# An antibody Fv against a HemN C-terminal domain-containing protein

The target is a HemN C-terminal domain-containing protein from Actinomycetota, possibly a single domain of it: MDSEVLSAEQIESERIMLEIRLPSGIAKSTLSNASLARLESYVAGGQLSAQKWEAGDISLTQSGRLMADRIVREILL

The starting Fv, with heavy (HC) and light (LC) chains each numbered sequentially: VH: EVQLVESGGGLVQPGGSLRLSCAASGFTFSSYPMSWVRQAPGKGLEWVSLILTAGGTYYADSVKGRFIISRDNSKNTLYLQMNSLRAEDTAVYYCARVTFSKGIDVWGQGTTVTVSS VL: DIQLTQSPSFLSASVGDRVTITCRASQGIDSDLAWYQQKPGKAPKLLIYGASSLQSGVPSRFSGSGSGTEFKLTISSLQPEDFATYYCQQYFQFSRTTFGQGTRLEIK

A model of the two together, with the target as the first chain:
């Protein structure tokens, strides 16, 4: 019904969902320290790319794609 | 110069407790995940525990529930509290600096723990 | 957990020889493999990371190759100071990282 009118939060969530799947990912500089602290466990678990993380970016691994919704929620908290 | 210096090893009876310390210098300690790795006499390397920069912790199954990794970033110090010690915990314990994209890029010289009656 | 199996467990070779040590993973680990050298009575030292990247300060005679489940460490011209035990480590999942059992290299 209102799918054509998205809140600012919904637009940001959709952007993050799309970008985190890209090889370029999301720049760590655009995220809070609290968000980065929550994401570190996914790097250790292999769901976020360790190489991208060290290069300053947040990008899903193949196995991390199954957890995309949860990881996006960790970013937005 | 990046250095890790372990201390606190010694002789302890089975069922006893011991706390290891690792003093870090020459780098921003709070920016690195840290780990403990042990090596029993004449044996290979065994990962023990990992602590993340924000304090999340992970343990090998062999030590889970008995060992507690912790860090004090204000003192540049990593700790391993070892409880309910067993003979098979006898090893040299190494403090290790973790870089997720490289593995372990800095090792301490190790401290020896002997669990014996 | 991801098991790493090294072969051979023991190797004897002469100065100047080309030596290859293999590390095999029980499942795919991409290129998230490191190689360490440990001399008697000393802590391990990082040689190779990312399967093939040479750590700073490591002699160029050391090289690494492989991806997925099979990896190799090669010493192109063995030197007397290369007497050591060599270990591989997977950090594909650093929260459950594991080491190979080691390969002891003896120089004749």
């Amino acid at each position: 019904m209102d799918s054509e009118v998205l809140s600012a939060e919904q637009i940001e969530s959709e952007r993050i969902m799309l970008e985190i799947r890209l090889p370029s990912g999301i720049a760590k500089s655009t995220l809070s320290n609290a968000s980065l602290a929550r994401l570190e466990s996914y790097v250790a678990g292999g769901q976020l790319s360790a190489q991208k993380w060290e290069a300053g970016d947040i990008s899903l691994t193949q196995s991390g794609r199954l957890m995309a919704d949860r990881i996006v929620r960790e970013i937005l908290l | 110069e990046v250095q890790l210096v372990e201390s606190g090893g010694g002789l302890v009876q089975p069922g006893g407790s011991l706390r290891l310390s690792c003093a870090a210098s020459g780098f921003t300690f709070s920016s690195y995940p840290m780990s403990w790795v042990r090596q029993a006499p004449g044996k290979g390397l065994e990962w023990v525990s990992l602590i993340l920069t924000a304090g999340g912790t992970y343990y090998a199954d062999s030590v889970k529930g008995r060992f507690i990794i912790s860090r004090d970033n204000s003192k540049n110090t990593l700790y391993l509290q070892m409880n309910s010690l067993r003979a098979e915990d006898t090893a040299v314990y190494y403090c290790a600096r973790v870089t997720f994209s490289k593995g372990i890029d800095v090792w301490g010289q190790g401290t020896t723990v002997t669990v014996s009656s | 957990d991801i098991q790493l199996t090294q072969s051979p467990s023991f190797l004897s070779a002469s100065v100047g020889d080309r030596v290859t040590i293999t590390c095999r993973a029980s499942q795919g680990i991409d290129s998230d493999l490191a190689w360490y050298q440990q001399k008697p009575g000393k802590a391990p030292k990082l040689l190779i990371y990312g399967a093939s990247s040479l750590q700073s300060g490591v002699p160029s005679r050391f090289s690494g190759s492989g991806s997925g489940t099979e990896f190799k460490l090669t010493i192109s011209s063995l030197q007397p100071e290369d007497f050591a035990t060599y270990y591989c480590q997977q950090y594909f999942q650093f929260s459950r990282t594991t080491f190979g059992q080691g390969t002891r290299l003896e120089i004749k």

All structures and binding outcomes here are computed predictions, not measurements.

## The heavy-chain loops H2 and H3

The first variant is HC S101K, in CDR-H3, where the serine rests against target Q51 and E54. With this substitution, predicted association seems to deteriorate, and the starting design remains the running best. The lysine keeps the contact with E54 but loses Q51. It forms no salt bridge, so placing a positive charge near a glutamate does not guarantee a pairing.

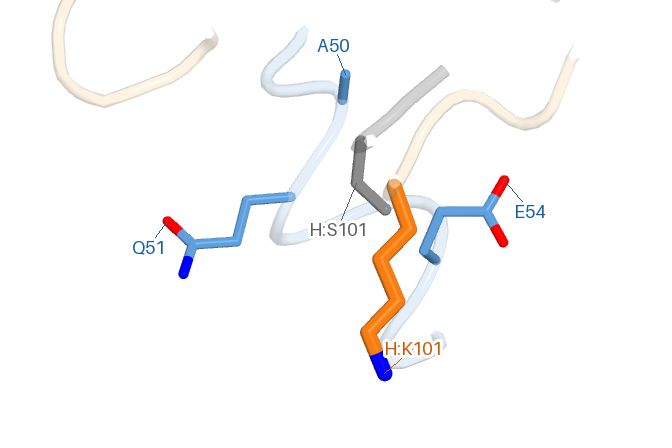
HC S101K beside target A50, Q51 and E54, with the old side chain gray, the new one orange and target residues blue. Each close-up shows one of several predicted models, with close polar atoms joined by dashes; only those that persist from model to model count as bonds in the text.

HC T53A alters a CDR-H2 threonine that lies against target E40 and hydrogen-bonds to it through both backbone and side chain. If this substitution goes ahead, the running best is expected to remain the better binder. Alanine retains only the backbone bond, suggesting that the hydroxyl and the snug fit of threonine help hold the carboxylate.

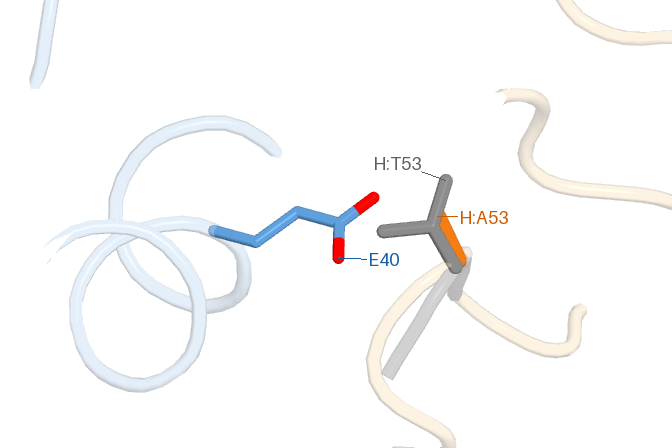
HC T53A beside target E40.

The next variant combines HC A54G with HC S101K. The CDR-H2 alanine contacts target A37 and makes a backbone hydrogen bond to E40, while the serine meets target Q51 and E54. When both are applied, binding should weaken sharply. No reliable binding arrangement emerges. The pair fares worse than S101K alone, perhaps because glycine removes a methyl contact and loosens the loop.

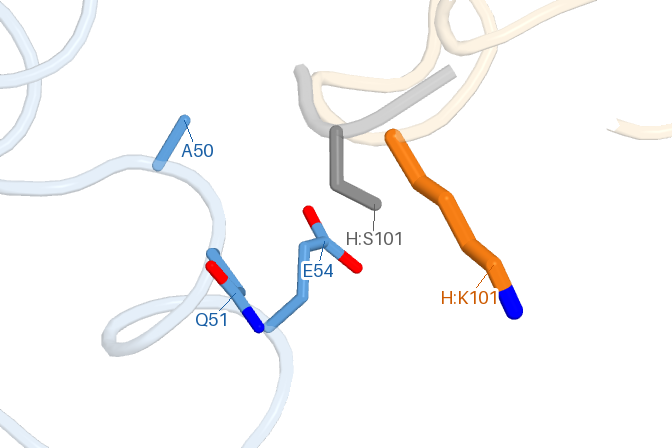
HC S101K, one of the two substitutions, with target A50, Q51 and E54.

## CDR-L3 and the neighbouring heavy-chain loops

LC F92K replaces a CDR-L3 phenylalanine that only grazes target G46. Under this substitution, predicted binding is better, and the variant becomes the running best. The lysine itself merely brushes target G45 and G46. However, LC Q93 now settles against G45, while HC S101 gains contact with target A50 and trades its packing against E54 for a backbone hydrogen bond. The benefit may therefore be indirect, through a small change in how the loops sit.

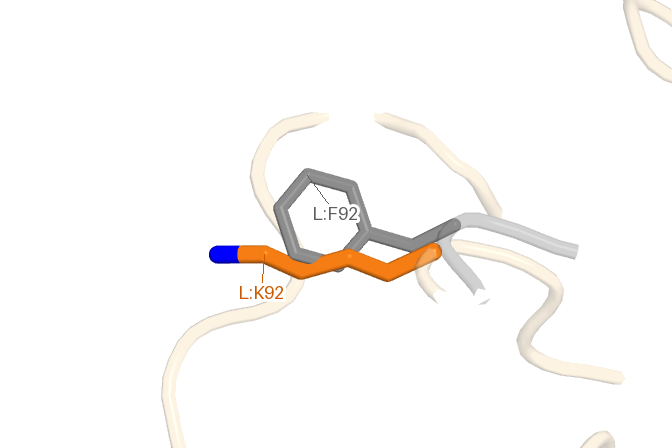
LC F92K, with no target residue close enough to be drawn.

HC S101L and LC S95G remove two serines together. The first now contacts target A50 and Q51 and hydrogen-bonds twice to E54. The second sits against target A44 and bonds to its backbone through both main chain and hydroxyl. The predicted verdict is a greatly impaired binder. Leucine lies against Q51 and E54 without the hydrogen bonds, and glycine hardly reaches A44. Lost polar contacts are a likely cause, though the two effects cannot be separated.

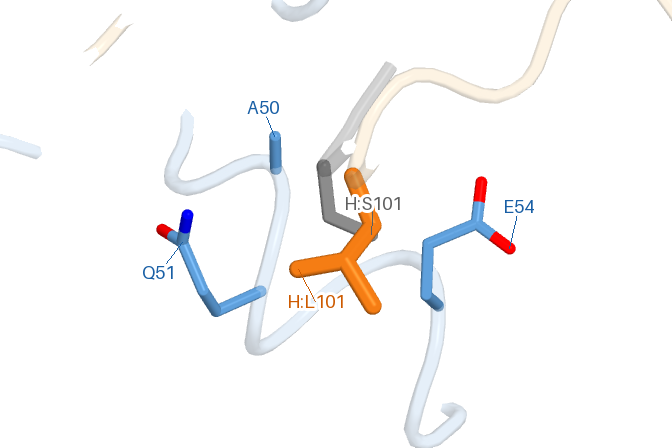
HC S101L with target A50, Q51 and E54.

HC T53K puts a positive charge in place of the threonine that bonds twice to target E40. With it, predicted association seems to deteriorate severely. The Fv has no dependable placement on the target. A long, flexible lysine probably cannot reproduce the short-range bond of the hydroxyl, despite its complementary charge.

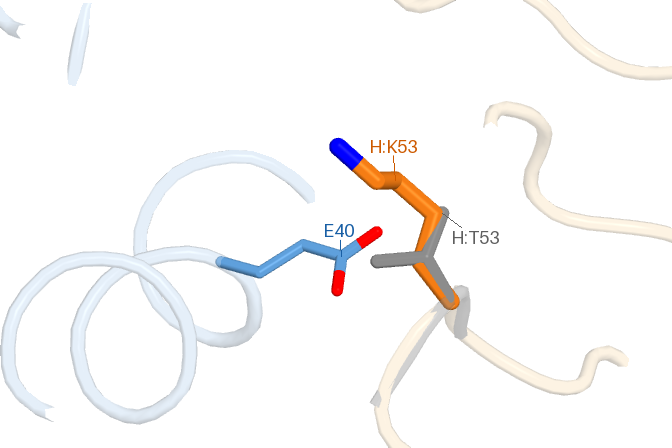
HC T53K laid onto the earlier design's pose, near target E40.

LC Q93L changes the CDR-L3 glutamine that rests on target G45. If it goes ahead, the running best is predicted to be the better binder by far. The complex is too uncertain for contacts to be read. One possibility is that the exposed backbone around a glycine suits a polar amide better than a branched hydrocarbon.

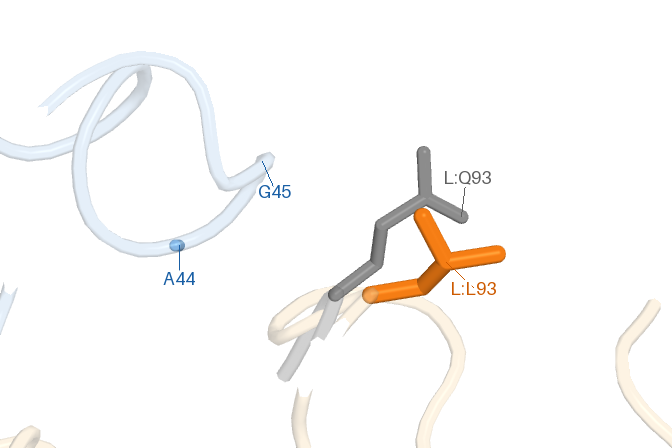
LC Q93L laid onto the earlier design's pose, near target A44 and G45.

HC P33N, in CDR-H1, comes with HC Y58N, in CDR-H2. The proline lightly touches target E40, and the tyrosine just reaches target S41. When these are applied, binding should weaken greatly. No well-defined complex results. Residues with little direct contact may still shape the binding loops, although either substitution could be responsible.

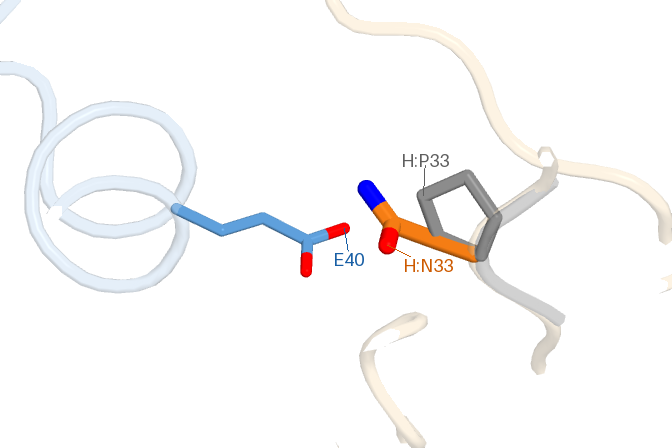
HC P33N superposed on the earlier design's pose, with target E40.

HC L50P is paired with LC F94N. The CDR-H2 leucine skims target A44, and the CDR-L3 phenylalanine shares a backbone-to-backbone hydrogen bond with that same alanine. Under this pair, computed binding is far worse. The Fv finds no convincing position. Proline could distort the strand leading into CDR-H2, but this variant does not isolate its effect.

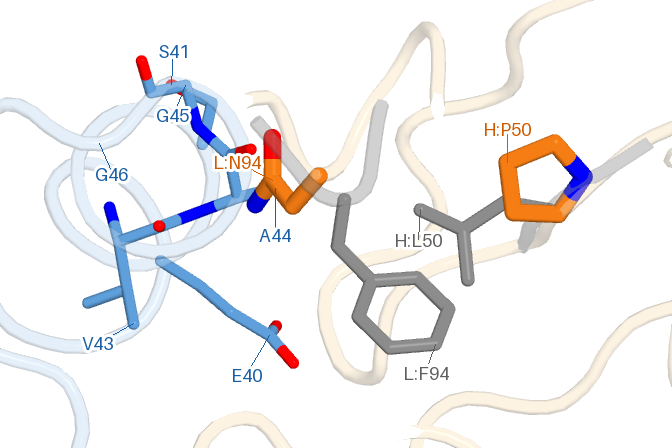
LC F94N and HC L50P on the earlier design's pose, with target E40, S41 and V43 to G46.

HC T53H exchanges the threonine bonded to target E40 for another side chain capable of hydrogen bonding. The computed verdict is a severely impaired binder. No trustworthy arrangement is found. The imidazole ring is probably too bulky, or presents its donor at an unsuitable angle, for a site that accommodates a small hydroxyl.

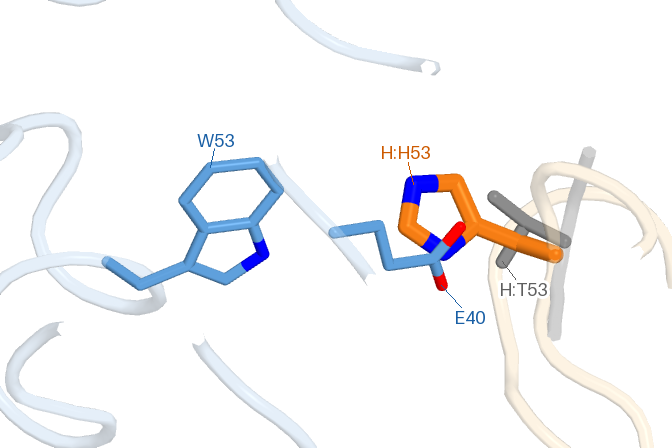
HC T53H laid onto the earlier design's pose, with target E40 and W53.

LC F94M alters only the residue whose backbone bonds to that of target A44. With methionine, predicted association seems to improve, and F94M joins LC F92K in the running best. The backbone bond persists, and LC Q93 loses its contact with target G45. These contacts do not explain the gain.

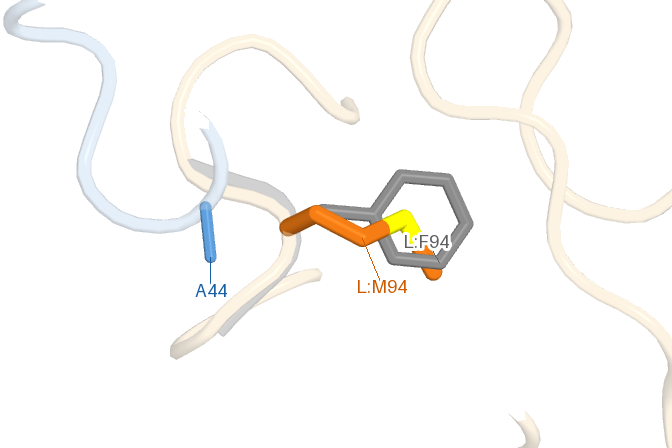
LC F94M beside target A44.

## CDR-H3 near target E54, and the interface edges

HC T99N changes a CDR-H3 threonine that, in the running best, only just reaches target E54. If it goes ahead, the running best is expected to remain much the better binder. The variant has no reliable docked position, so contacts cannot show why an exchange between small polar residues costs so much.

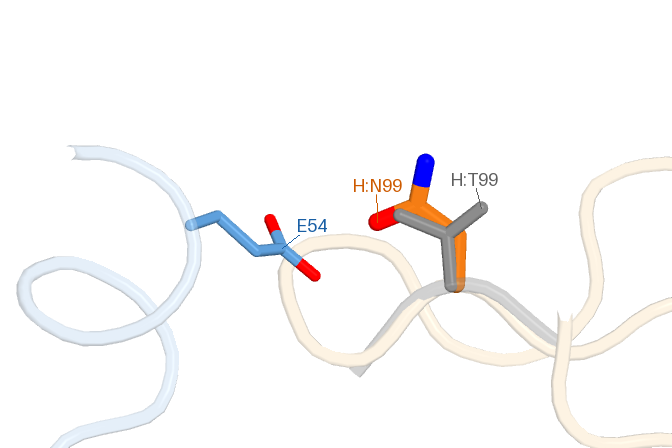
HC T99N superposed on the earlier design's pose, near target E54.

HC G56V and HC T99R come together. The CDR-H2 glycine has no consistent target contact, and the threonine has only its marginal one with target E54. When both are applied, binding should strengthen, and both are carried into the running best. Arginine lies against E54 and forms a salt bridge with it. Valine brushes target S41, to which HC Y58 gains a hydrogen bond. The reach and charge of arginine offer an attractive explanation, but the changes around S41 may also contribute, and neither substitution is tested alone.

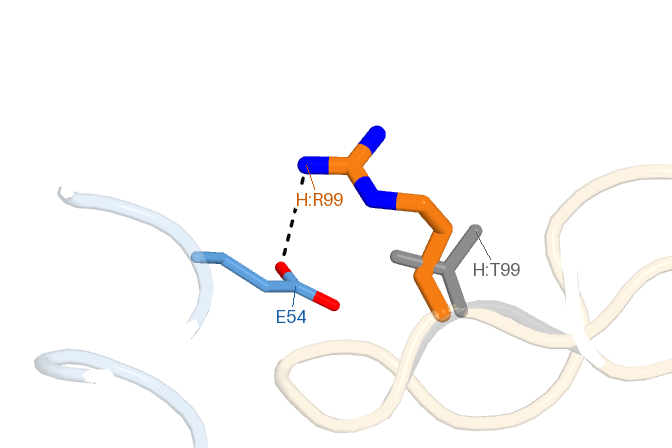
HC T99R beside target E54.

HC R99Y with LC K92R replaces the salt-bridging arginine and the lysine that now skims target G45, G46 and S63. Under these substitutions, modelled binding is far worse. No clear complex forms in the prediction. Tyrosine cannot supply a positive partner for target E54, which plausibly hurts, though the larger group at LC 92 could share the blame.

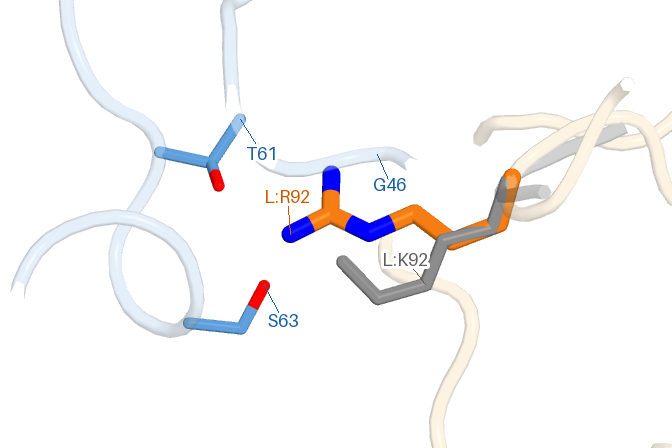
LC K92R on the earlier design's pose, with target G46, T61 and S63.

## Along the target helix from A37 to G45

HC V56I adds one carbon to the valine that brushes target S41. The predicted verdict is a roughly equivalent binder, so the running best keeps valine. Isoleucine lightly touches target A37 as well as S41, but the hydrogen bonds from HC A54 to target E40 and from HC Y58 to S41 disappear. The extra reach may offset these losses, or those bonds may contribute little.

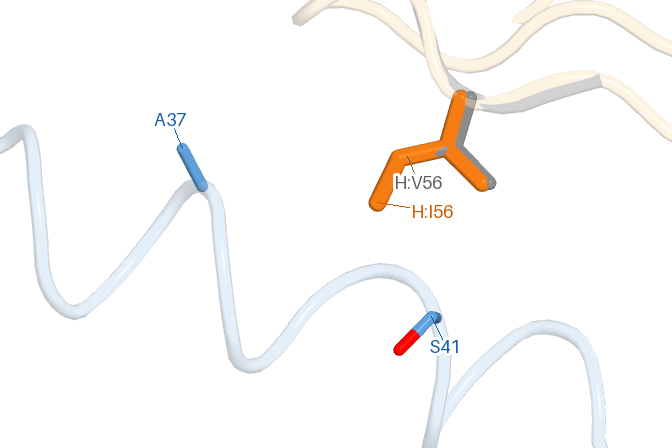
HC V56I beside target A37 and S41.

HC P33F puts an aromatic ring in place of the CDR-H1 proline that grazes target E40. With it, predicted association seems to deteriorate greatly. Phenylalanine does press against E40, but HC F100 loses that residue and instead meets target W53 and E54. HC A54 also loses its bond to E40, and HC L52 its contact with target S41. The ring appears to win its contact by displacing better-placed neighbours.

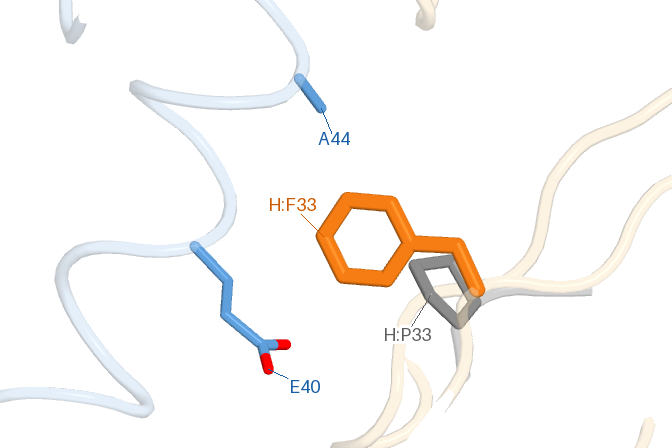
HC P33F with target E40 and A44.

HC L50M accompanies HC T53K. The leucine skims target A44, and the threonine still holds target E40 through backbone and hydroxyl. If the pair goes ahead, the running best is predicted to remain the better binder. Methionine touches A44 just as lightly, while lysine lies against E40 with the backbone bond but no side-chain bond or salt bridge. Loss of the hydroxyl fits every substitution at HC 53. The setback is smaller than with T53K alone, but the surrounding design has also changed, so methionine cannot be credited with a rescue.

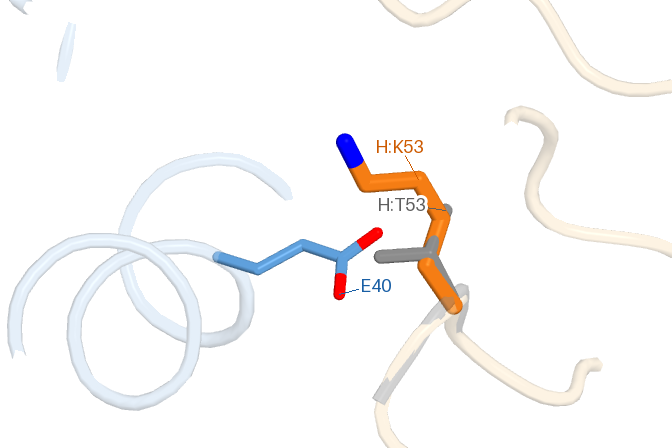
HC T53K beside target E40.

LC M94N places a small polar side chain on the residue whose backbone bonds to target A44. When it is applied, binding should persist about unchanged, and the running best retains methionine. The backbone bond survives, LC Q93 contacts target G45 and hydrogen-bonds to its backbone, and HC F100 meets target W53. A contact made through the main chain plausibly tolerates varied side chains. This also points to HC L50P as the likelier culprit in its earlier pairing with LC F94N.

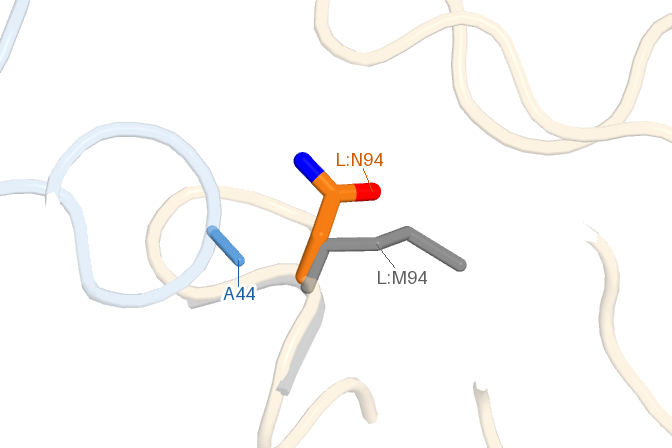
LC M94N beside target A44.

## The whole interface

The best design overall carries LC F92K, LC F94M, HC G56V and HC T99R. It is predicted to bind far better than the starting design, and its interface is modelled with confidence.

Its sequence: VH: EVQLVESGGGLVQPGGSLRLSCAASGFTFSSYPMSWVRQAPGKGLEWVSLILTAGVTYYADSVKGRFIISRDNSKNTLYLQMNSLRAEDTAVYYCARVRFSKGIDVWGQGTTVTVSS VL: DIQLTQSPSFLSASVGDRVTITCRASQGIDSDLAWYQQKPGKAPKLLIYGASSLQSGVPSRFSGSGSGTEFKLTISSLQPEDFATYYCQQYKQMSRTTFGQGTRLEIK

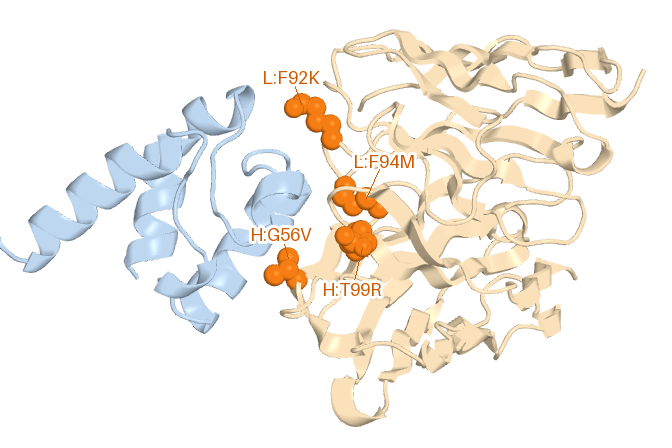
The final complex, with the target pale blue, the binder pale orange and side chains that differ from the start as orange spheres.

The predictions favor a binder that holds target E40, A44 and E54 with well-placed polar contacts and covers the surface between them with hydrophobic side chains. At target E40, they favor threonine at HC 53, beside a small alanine at HC 54. HC L52 and HC F100 provide the nonpolar cover around target A44, although neither is varied. At target E54, they favor a small hydrogen-bonding serine at HC 101 and a salt-bridging arginine at HC 99, the latter assessed together with valine at HC 56. HC Y58 adds a hydrogen bond to target S41.

On the light chain, positions 94 and 95 bond to the backbone of target A44. Methionine and asparagine serve about equally at LC 94, while serine at LC 95 contributes its hydroxyl. Lysine is favored over phenylalanine at LC 92, and glutamine over leucine at LC 93.

The predictions disfavor replacing the threonine at HC 53, lengthening HC 101, and placing asparagine at HC 99 or a bulky ring at HC 33. Proline at HC 50 and glycine at HC 54 or LC 95 are also suspect, though seen only in paired substitutions. A positive charge beside either target glutamate accompanies better predicted binding only where it forms a salt bridge and leaves the existing hydrogen bonds in place.